The target is the transcriptional regulator MraZ from Eubacteriales.

Target sequence: MFGKYKHTLDPKGRLFVPAKLREELGSSFYIAKAPDACLTIYTEEEWQKVLAHCNELPASKARIMRVFFANICKCEPDKQGRFLLPEDYRNYAGITQEVVFLGQAGRAEIWSAERYDEEERKYLTPEAIANAMEELGF

Starting minibinder sequence: SSEARKERIARRLAQLLRNNPAGKRFFAERMVRTLQRHPEKRREKLRTVRVVLGFDDEEFAEFMREFREVEAELAQ

Folding the sequences together gives this model.
């Protein structure tokens, strides 16, 4: 599941799932608030892996994960592929109108278009790319 | 956690490579230069591109075309 897709909120706060992502995201998926001030979409399959991992955590980390789980939104797109993005998620991500969907294996992200431009600029330098490569073991 | 940080970095790098030809070129050049010093790691590092950056078959084939062009250019 890959690519960059520009979409716009409708007046009711709904978004189309990008056509190329619909098959992999399926009939339901989960949205979480991410540390980068964007939103993460988990497929049902990826969500089950998150749950399985969390069940193995010590009690102290389980408490932190309970806060994370309290902020999960399950989304079920309609027949036209639209889903409601709740207001508190829009506020968290700074989304007013224009969004960017980013695909990744097993998950996706939703960004305000403005914040994505800012994030992308962080990685447009040779130094930033080299640092990322080193961290990842390239 | 450290694993979550690495996943986030991998996602950002993969997005850059998909959307920015100059960044993709720089990545390939750096990778080739590293492999000139460690040619035995070529298969491992190319597999890491596929797995860690989450490239599908088409994306990996496109990366391999860029990578091989850079290999040829830097061989001299």
């Amino acid at each position: 599941m890959f690519g960059k897709y520009k979409h716009t909120l409708d007046p009711k706060g709904r978004l189309f799932v990008p056509a190329k992502l619909r098959e992999e995201l399926g009939s339901s998926f989960y949205i979480a608030k991410a540390p980068d001030a964007c939103l993460t979409i988990y497929t049902e399959e990826e969500w089950q892996k998150v749950l399985a991992h969390c069940n193995e955590l010590p009690a102290s980390k389980a408490r932190i994960m309970r806060v994370f789980f309290a902020n999960i939104c399950k989304c079920e797109p309609d027949k036209q592929g639209r889903f409601l993005l709740p207001e508190d998620y829009r506020n968290y991500a700074g989304i007013t109108q224009e969004v960017v969907f980013l695909g990744q294996a097993g998950r996706a992200e939703i960004w305000s278009a403005e914040r994505y431009d800012e994030e992308e600029r962080k990685y447009l330098t040779p130094e930033a790319i080299a640092n990322a490569m080193e961290e990842l073991g390239f | 956690s450290s694993e979550a940080r690495k996943e986030r970095i991998a996602r950002r790098l993969a997005q850059l490579l998909r959307n920015n030809p100059a960044g993709k070129r720089f990545f390939a050049e750096r990778m080739v230069r590293t492999l000139q010093r460690h040619p035995e790691k070529r298969r491992e590092k190319l597999r890491t591109v596929r797995v860690v950056l989450g490239f599908d078959d088409e994306e990996f084939a496109e990366f391999m075309r860029e990578f091989r062009e850079v290999e040829a250019e830097l061989a001299q």

All structures and binding effects described here were computed, not measured.

The predicted effect of R12M on binding, judged against the starting design, was neutral. In the binder's first helix, R12 had formed salt bridges with target D36, E109 and E119. Methionine gave these up and lay against target Y116, E119, E120 and Y123, so nonpolar contact may have offset the lost charge pairing. The change was not kept.

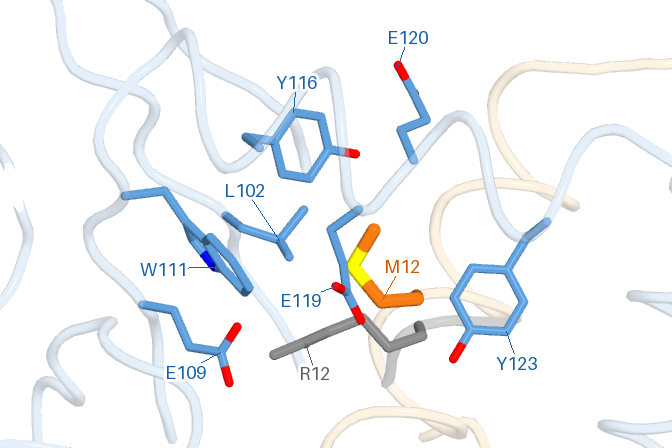
R12M near target E109, Y116, E119 and Y123, with the old side chain gray, the new one orange and target residues blue, as in all close-ups. The close-ups each come from a single predicted structure, whose polar contacts are dashed; only those that persist from model to model count as bonds in the text.

The next variant, R8F with I9Y, was predicted to bind more weakly than the starting design. In helix 1, R8 had paired with target D36, while I9 rested against target A132, E135 and L136. The variant could not be placed reliably on the target, leaving it unclear whether lost charge or added bulk was responsible.

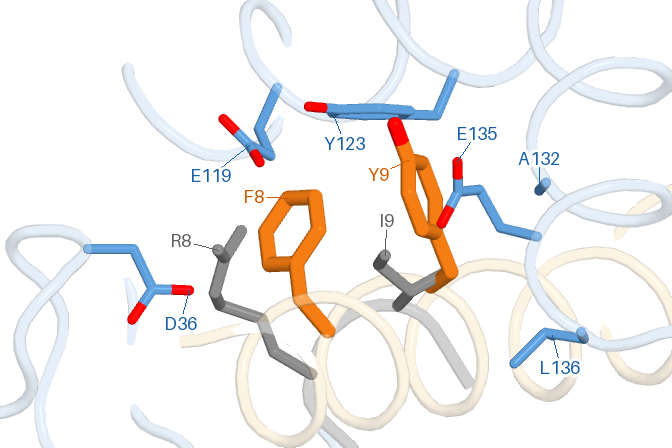
R8F and I9Y, with target D36, A132, E135 and L136.

Predicted binding after E7D and A10R, both in helix 1, was about the same. The shorter aspartate only grazed target R107, with which E7 had formed a salt bridge, suggesting that this pair was dispensable. R10 touched target L136 as alanine had. Neither change was kept.

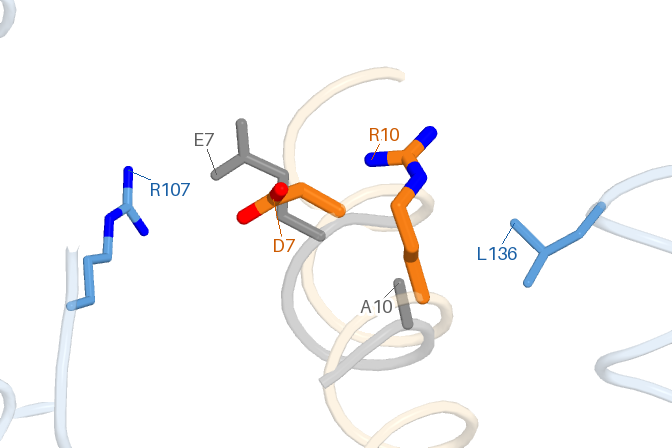
E7D and A10R, with target R107 and L136.

Honestly, the F55L variant looked like a wash in the prediction. Neither residue at this binder loop position made lasting contact with the target. Small gains and losses elsewhere, several around target F138, brought no net benefit.

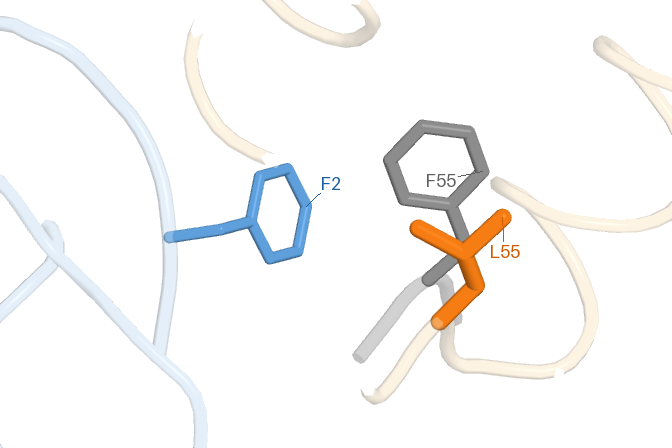
F55L, shown with target F2.

Together, R11F and N20Q had a neutral effect on predicted binding. In helix 1, R11 had paired with target E109 but sat near the like charge of target R107. Phenylalanine removed both interactions and lay along target L102, G103, Q104 and E109. In the following loop, Q20 preserved the contact with target L124 and added a hydrogen bond to E120. These trades may have cancelled, and neither was kept.

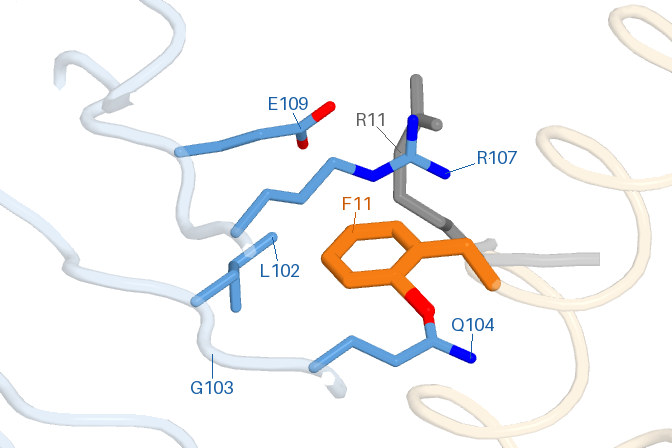
R11F, with target L102, G103, Q104, R107 and E109.

A variant carrying N20D and L53T was predicted to bind about as strongly as the starting design. D20 lost the contact with target L124 and brought a negative charge near target E120. In helix 3, T53 gave up leucine's contact with target F138 and merely brushed A105. New contacts elsewhere, including binder R11 with target D36, may have compensated. The starting design stayed in place.

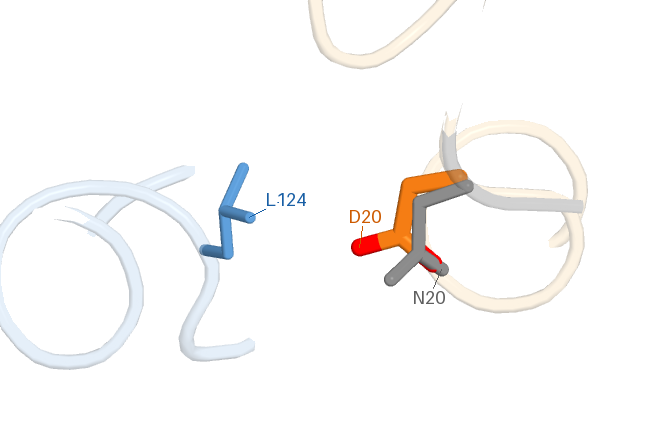
N20D near target L124, with the old binder laid onto the new pose.

Binding after F26L and F27Q was predicted to be weaker. In helix 2, F26 had covered target P126 and I129, and F27 had met target I129, M133 and F138. No dependable bound structure emerged. Putting polar glutamine against this greasy surface was a plausible cause, though the two changes were not separated.

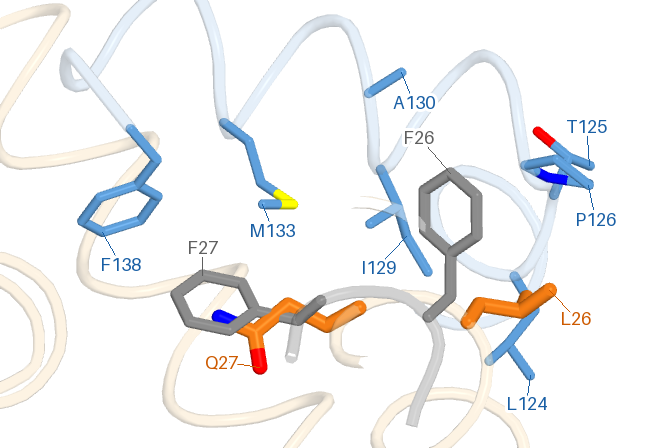
F26L and F27Q, with target P126, I129, M133 and F138.

The variant with Q15L and K45R looked like a wash computationally. In helix 1, leucine kept glutamine's contact with target L102 and added Q104. In helix 3, arginine preserved lysine's hydrogen bond to the backbone of target G137 but lost its contact with F138. Both largely repeated what the old residues did, and neither was kept.

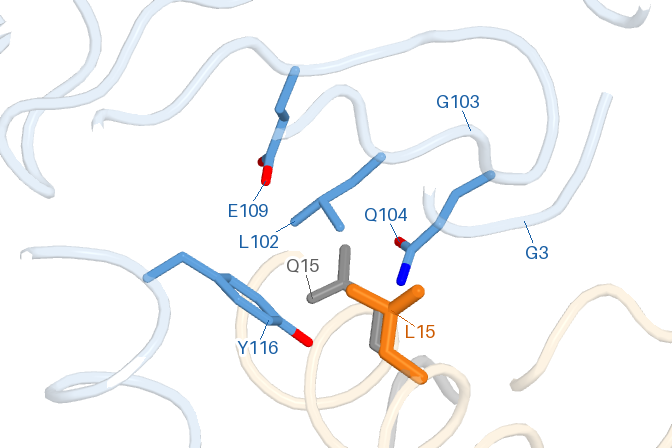
Q15L, with target L102 and Q104.

The predicted effect of Q15R with F26E was a large improvement. Where Q15 had touched only target L102, arginine formed salt bridges with target D36, E109 and E119 and also lay against W111 and Y116. Its long, positive side chain suited this acidic patch with aromatic neighbors. Binder R11 also gained a salt bridge to D36, while R12 lost its own. E26 touched target P126 and I129 as phenylalanine had. The contacts pointed to R15 as the likelier source of the gain, although it was not tested alone. Both changes were carried forward into the best design so far.

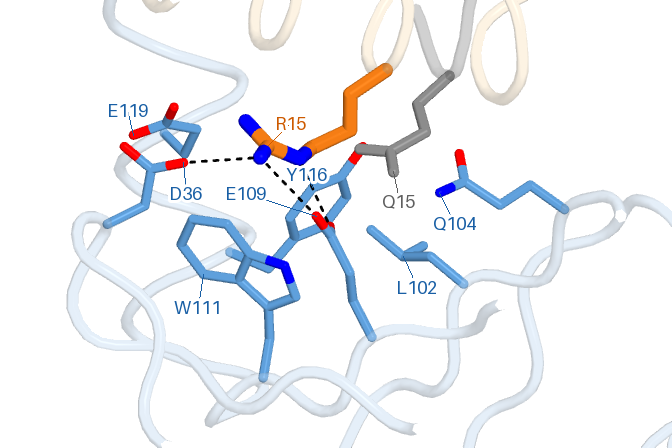
Q15R, with target D36, L102, E109, W111, Y116 and E119.

With E26M, the binder was expected to bind about as strongly as the best design so far. Methionine added target L124 and T125 to the existing contacts with P126 and I129. That a charged and a nonpolar residue fared alike suggested a tolerant position, and E26 stayed.

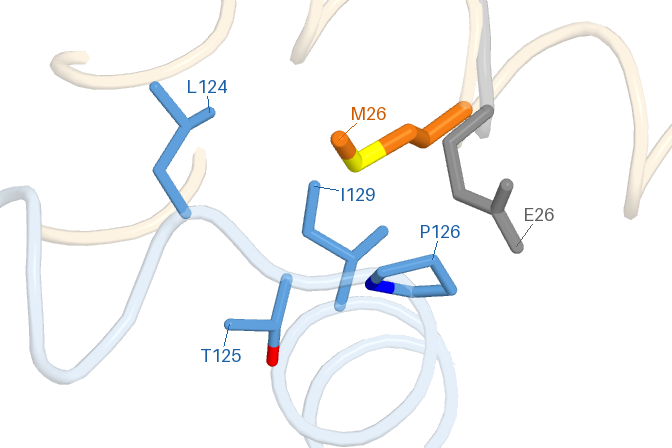
E26M, with target L124, T125, P126 and I129.

Predicted binding after N20L was much weaker. In the best design so far, N20 hydrogen-bonded to target E120 and touched L124. Leucine touched both but could not make that bond, and binder R15 and L16 also lost contacts. A polar residue seemed to suit this loop, although the earlier tolerance of aspartate, in a different background, suggested that the hydrogen bond was not the whole explanation.

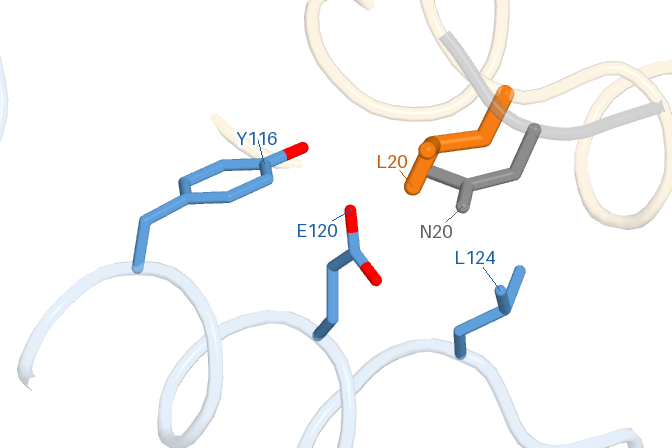
N20L, with target Y116, E120 and L124.

In the prediction, R18L with N19L looked like a step backward. At the end of helix 1, L18 traded arginine's hydrogen bond to target Q104 for contact with F2. L19 settled against target G3 and L102, which asparagine had only skimmed. Binder N20 also lost its bond to target E120, so the added nonpolar contact may not have repaid the polar losses.

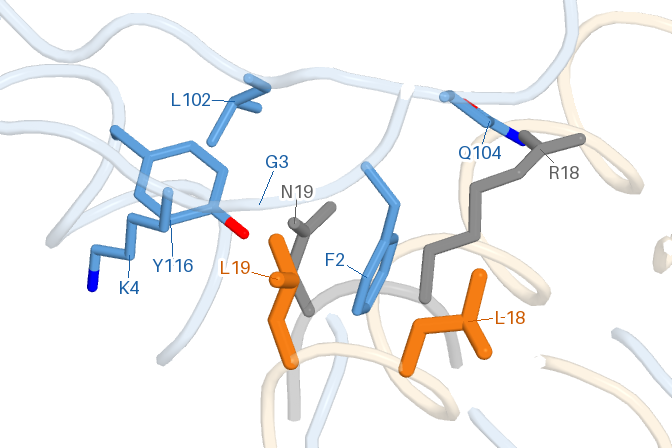
R18L and N19L, with target F2, G3, L102 and Q104.

The computed effect of F27Y with R30M, both in helix 2, was a large reduction in binding. Tyrosine kept target I129 and M133 but lost F138, perhaps because its hydroxyl fitted poorly among nonpolar groups. M30 added target P126 and I129 to arginine's contacts with A130 and M133. The hydrogen bonds from binder R18 and N20 also disappeared. Neither change could be blamed alone, but wider contact clearly did not ensure a better prediction.

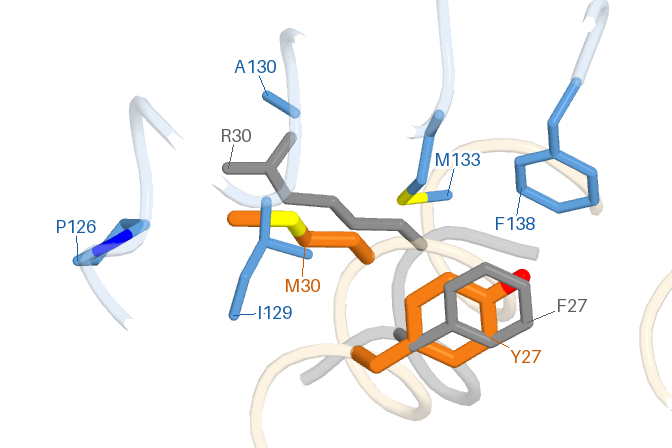
F27Y and R30M, with target P126, I129, A130, M133 and F138.

The N19Y variant was predicted to bind more strongly than the best design so far. Asparagine had scarcely reached the target, whereas tyrosine lay against target F2, G3, K4 and L102 and hydrogen-bonded to the backbones of G3 and G103. Glycines leave their backbone accessible, which probably suited a long aromatic side chain with a polar tip. This single change was carried forward.

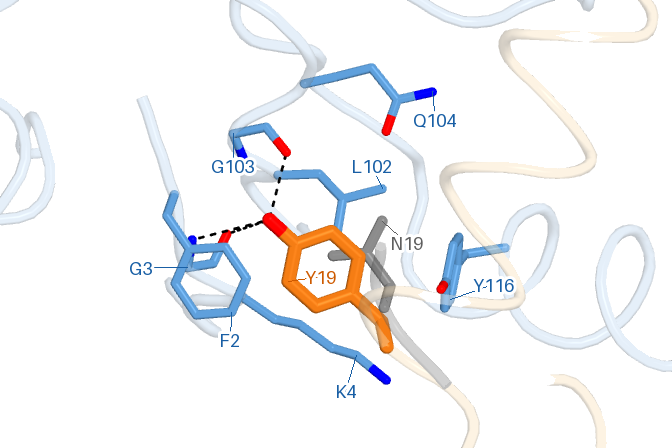
N19Y, with target F2, G3, K4, L102 and G103.

Binding after R12M and L74M was predicted to be stronger. M12 exchanged salt bridges with target D36 and E119 for a snug position against target Y116, E119, E120 and Y123, and binder R11 regained its pairing with D36. Position 74, in helix 4, had no persistent target contact before or after. R12M alone had been neutral earlier, so R15 may now have made R12's charge redundant, but an indirect effect of L74M could not be excluded. Both changes were kept.

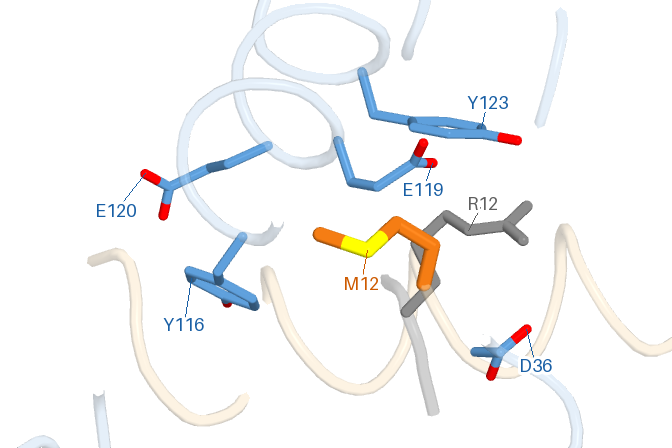
R12M, with target D36, Y116, E119, E120 and Y123.

Honestly, the variant with I9F and K45L looked like a predicted step backward. F9 touched the same target residues as isoleucine, A132, E135 and L136, but nearby binder M12 lost target Y116, E119 and E120, perhaps because the ring shifted helix 1. L45 still touched target F138 but could not hydrogen-bond to the G137 backbone. Either change could have been responsible, and neither was kept.

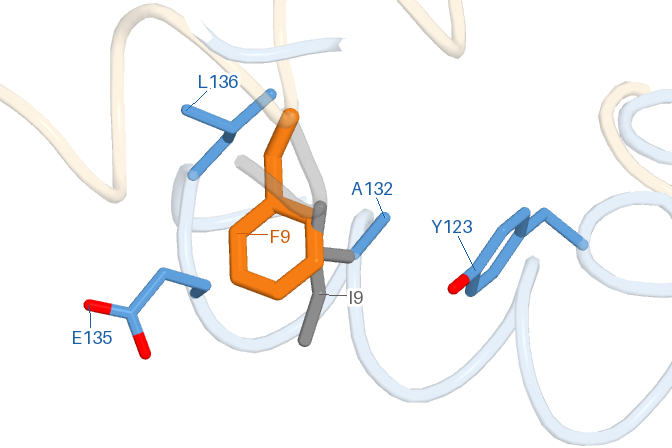
I9F, with target Y123, A132, E135 and L136.

The best design overall carried R12M, Q15R, N19Y, F26E and L74M. It had a confidently modelled interface and was predicted to bind far more strongly than the starting design.

Final sequence: SSEARKERIARMLARLLRYNPAGKREFAERMVRTLQRHPEKRREKLRTVRVVLGFDDEEFAEFMREFREVEAEMAQ

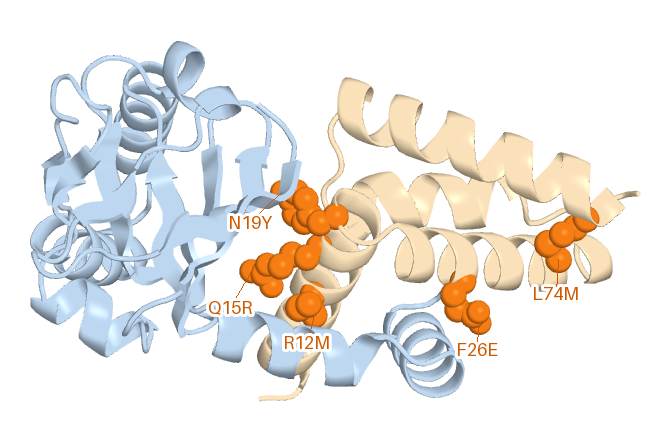
The whole final complex, with the target pale blue, the binder pale orange and side chains that differ from the start shown as orange spheres.

Against this target, the predictions favored a first helix carrying a long positive side chain at binder position 15, facing target D36 and E109, with R11 also pairing with D36. With that charge in place, flexible, nonpolar methionine suited position 12, beside target Y116 and Y123. Position 19 favored tyrosine, which could both cover target L102 and bond to the G103 backbone, and position 20 favored a polar residue beside target E120.

The target's nonpolar C-terminal stretch, around M133, L136 and F138, was covered by binder I9, F27 and helix 3, where K45 also supplied a hydrogen bond to the G137 backbone. Binder positions 7, 10, 26 and 55 appeared tolerant. The predictions argued most directly against leucine at position 20. Less certainly, since these came in paired changes, they disfavored aromatic rings at 9, more polar replacements for F27, and nonpolar replacements for R8, R18, R30 or K45.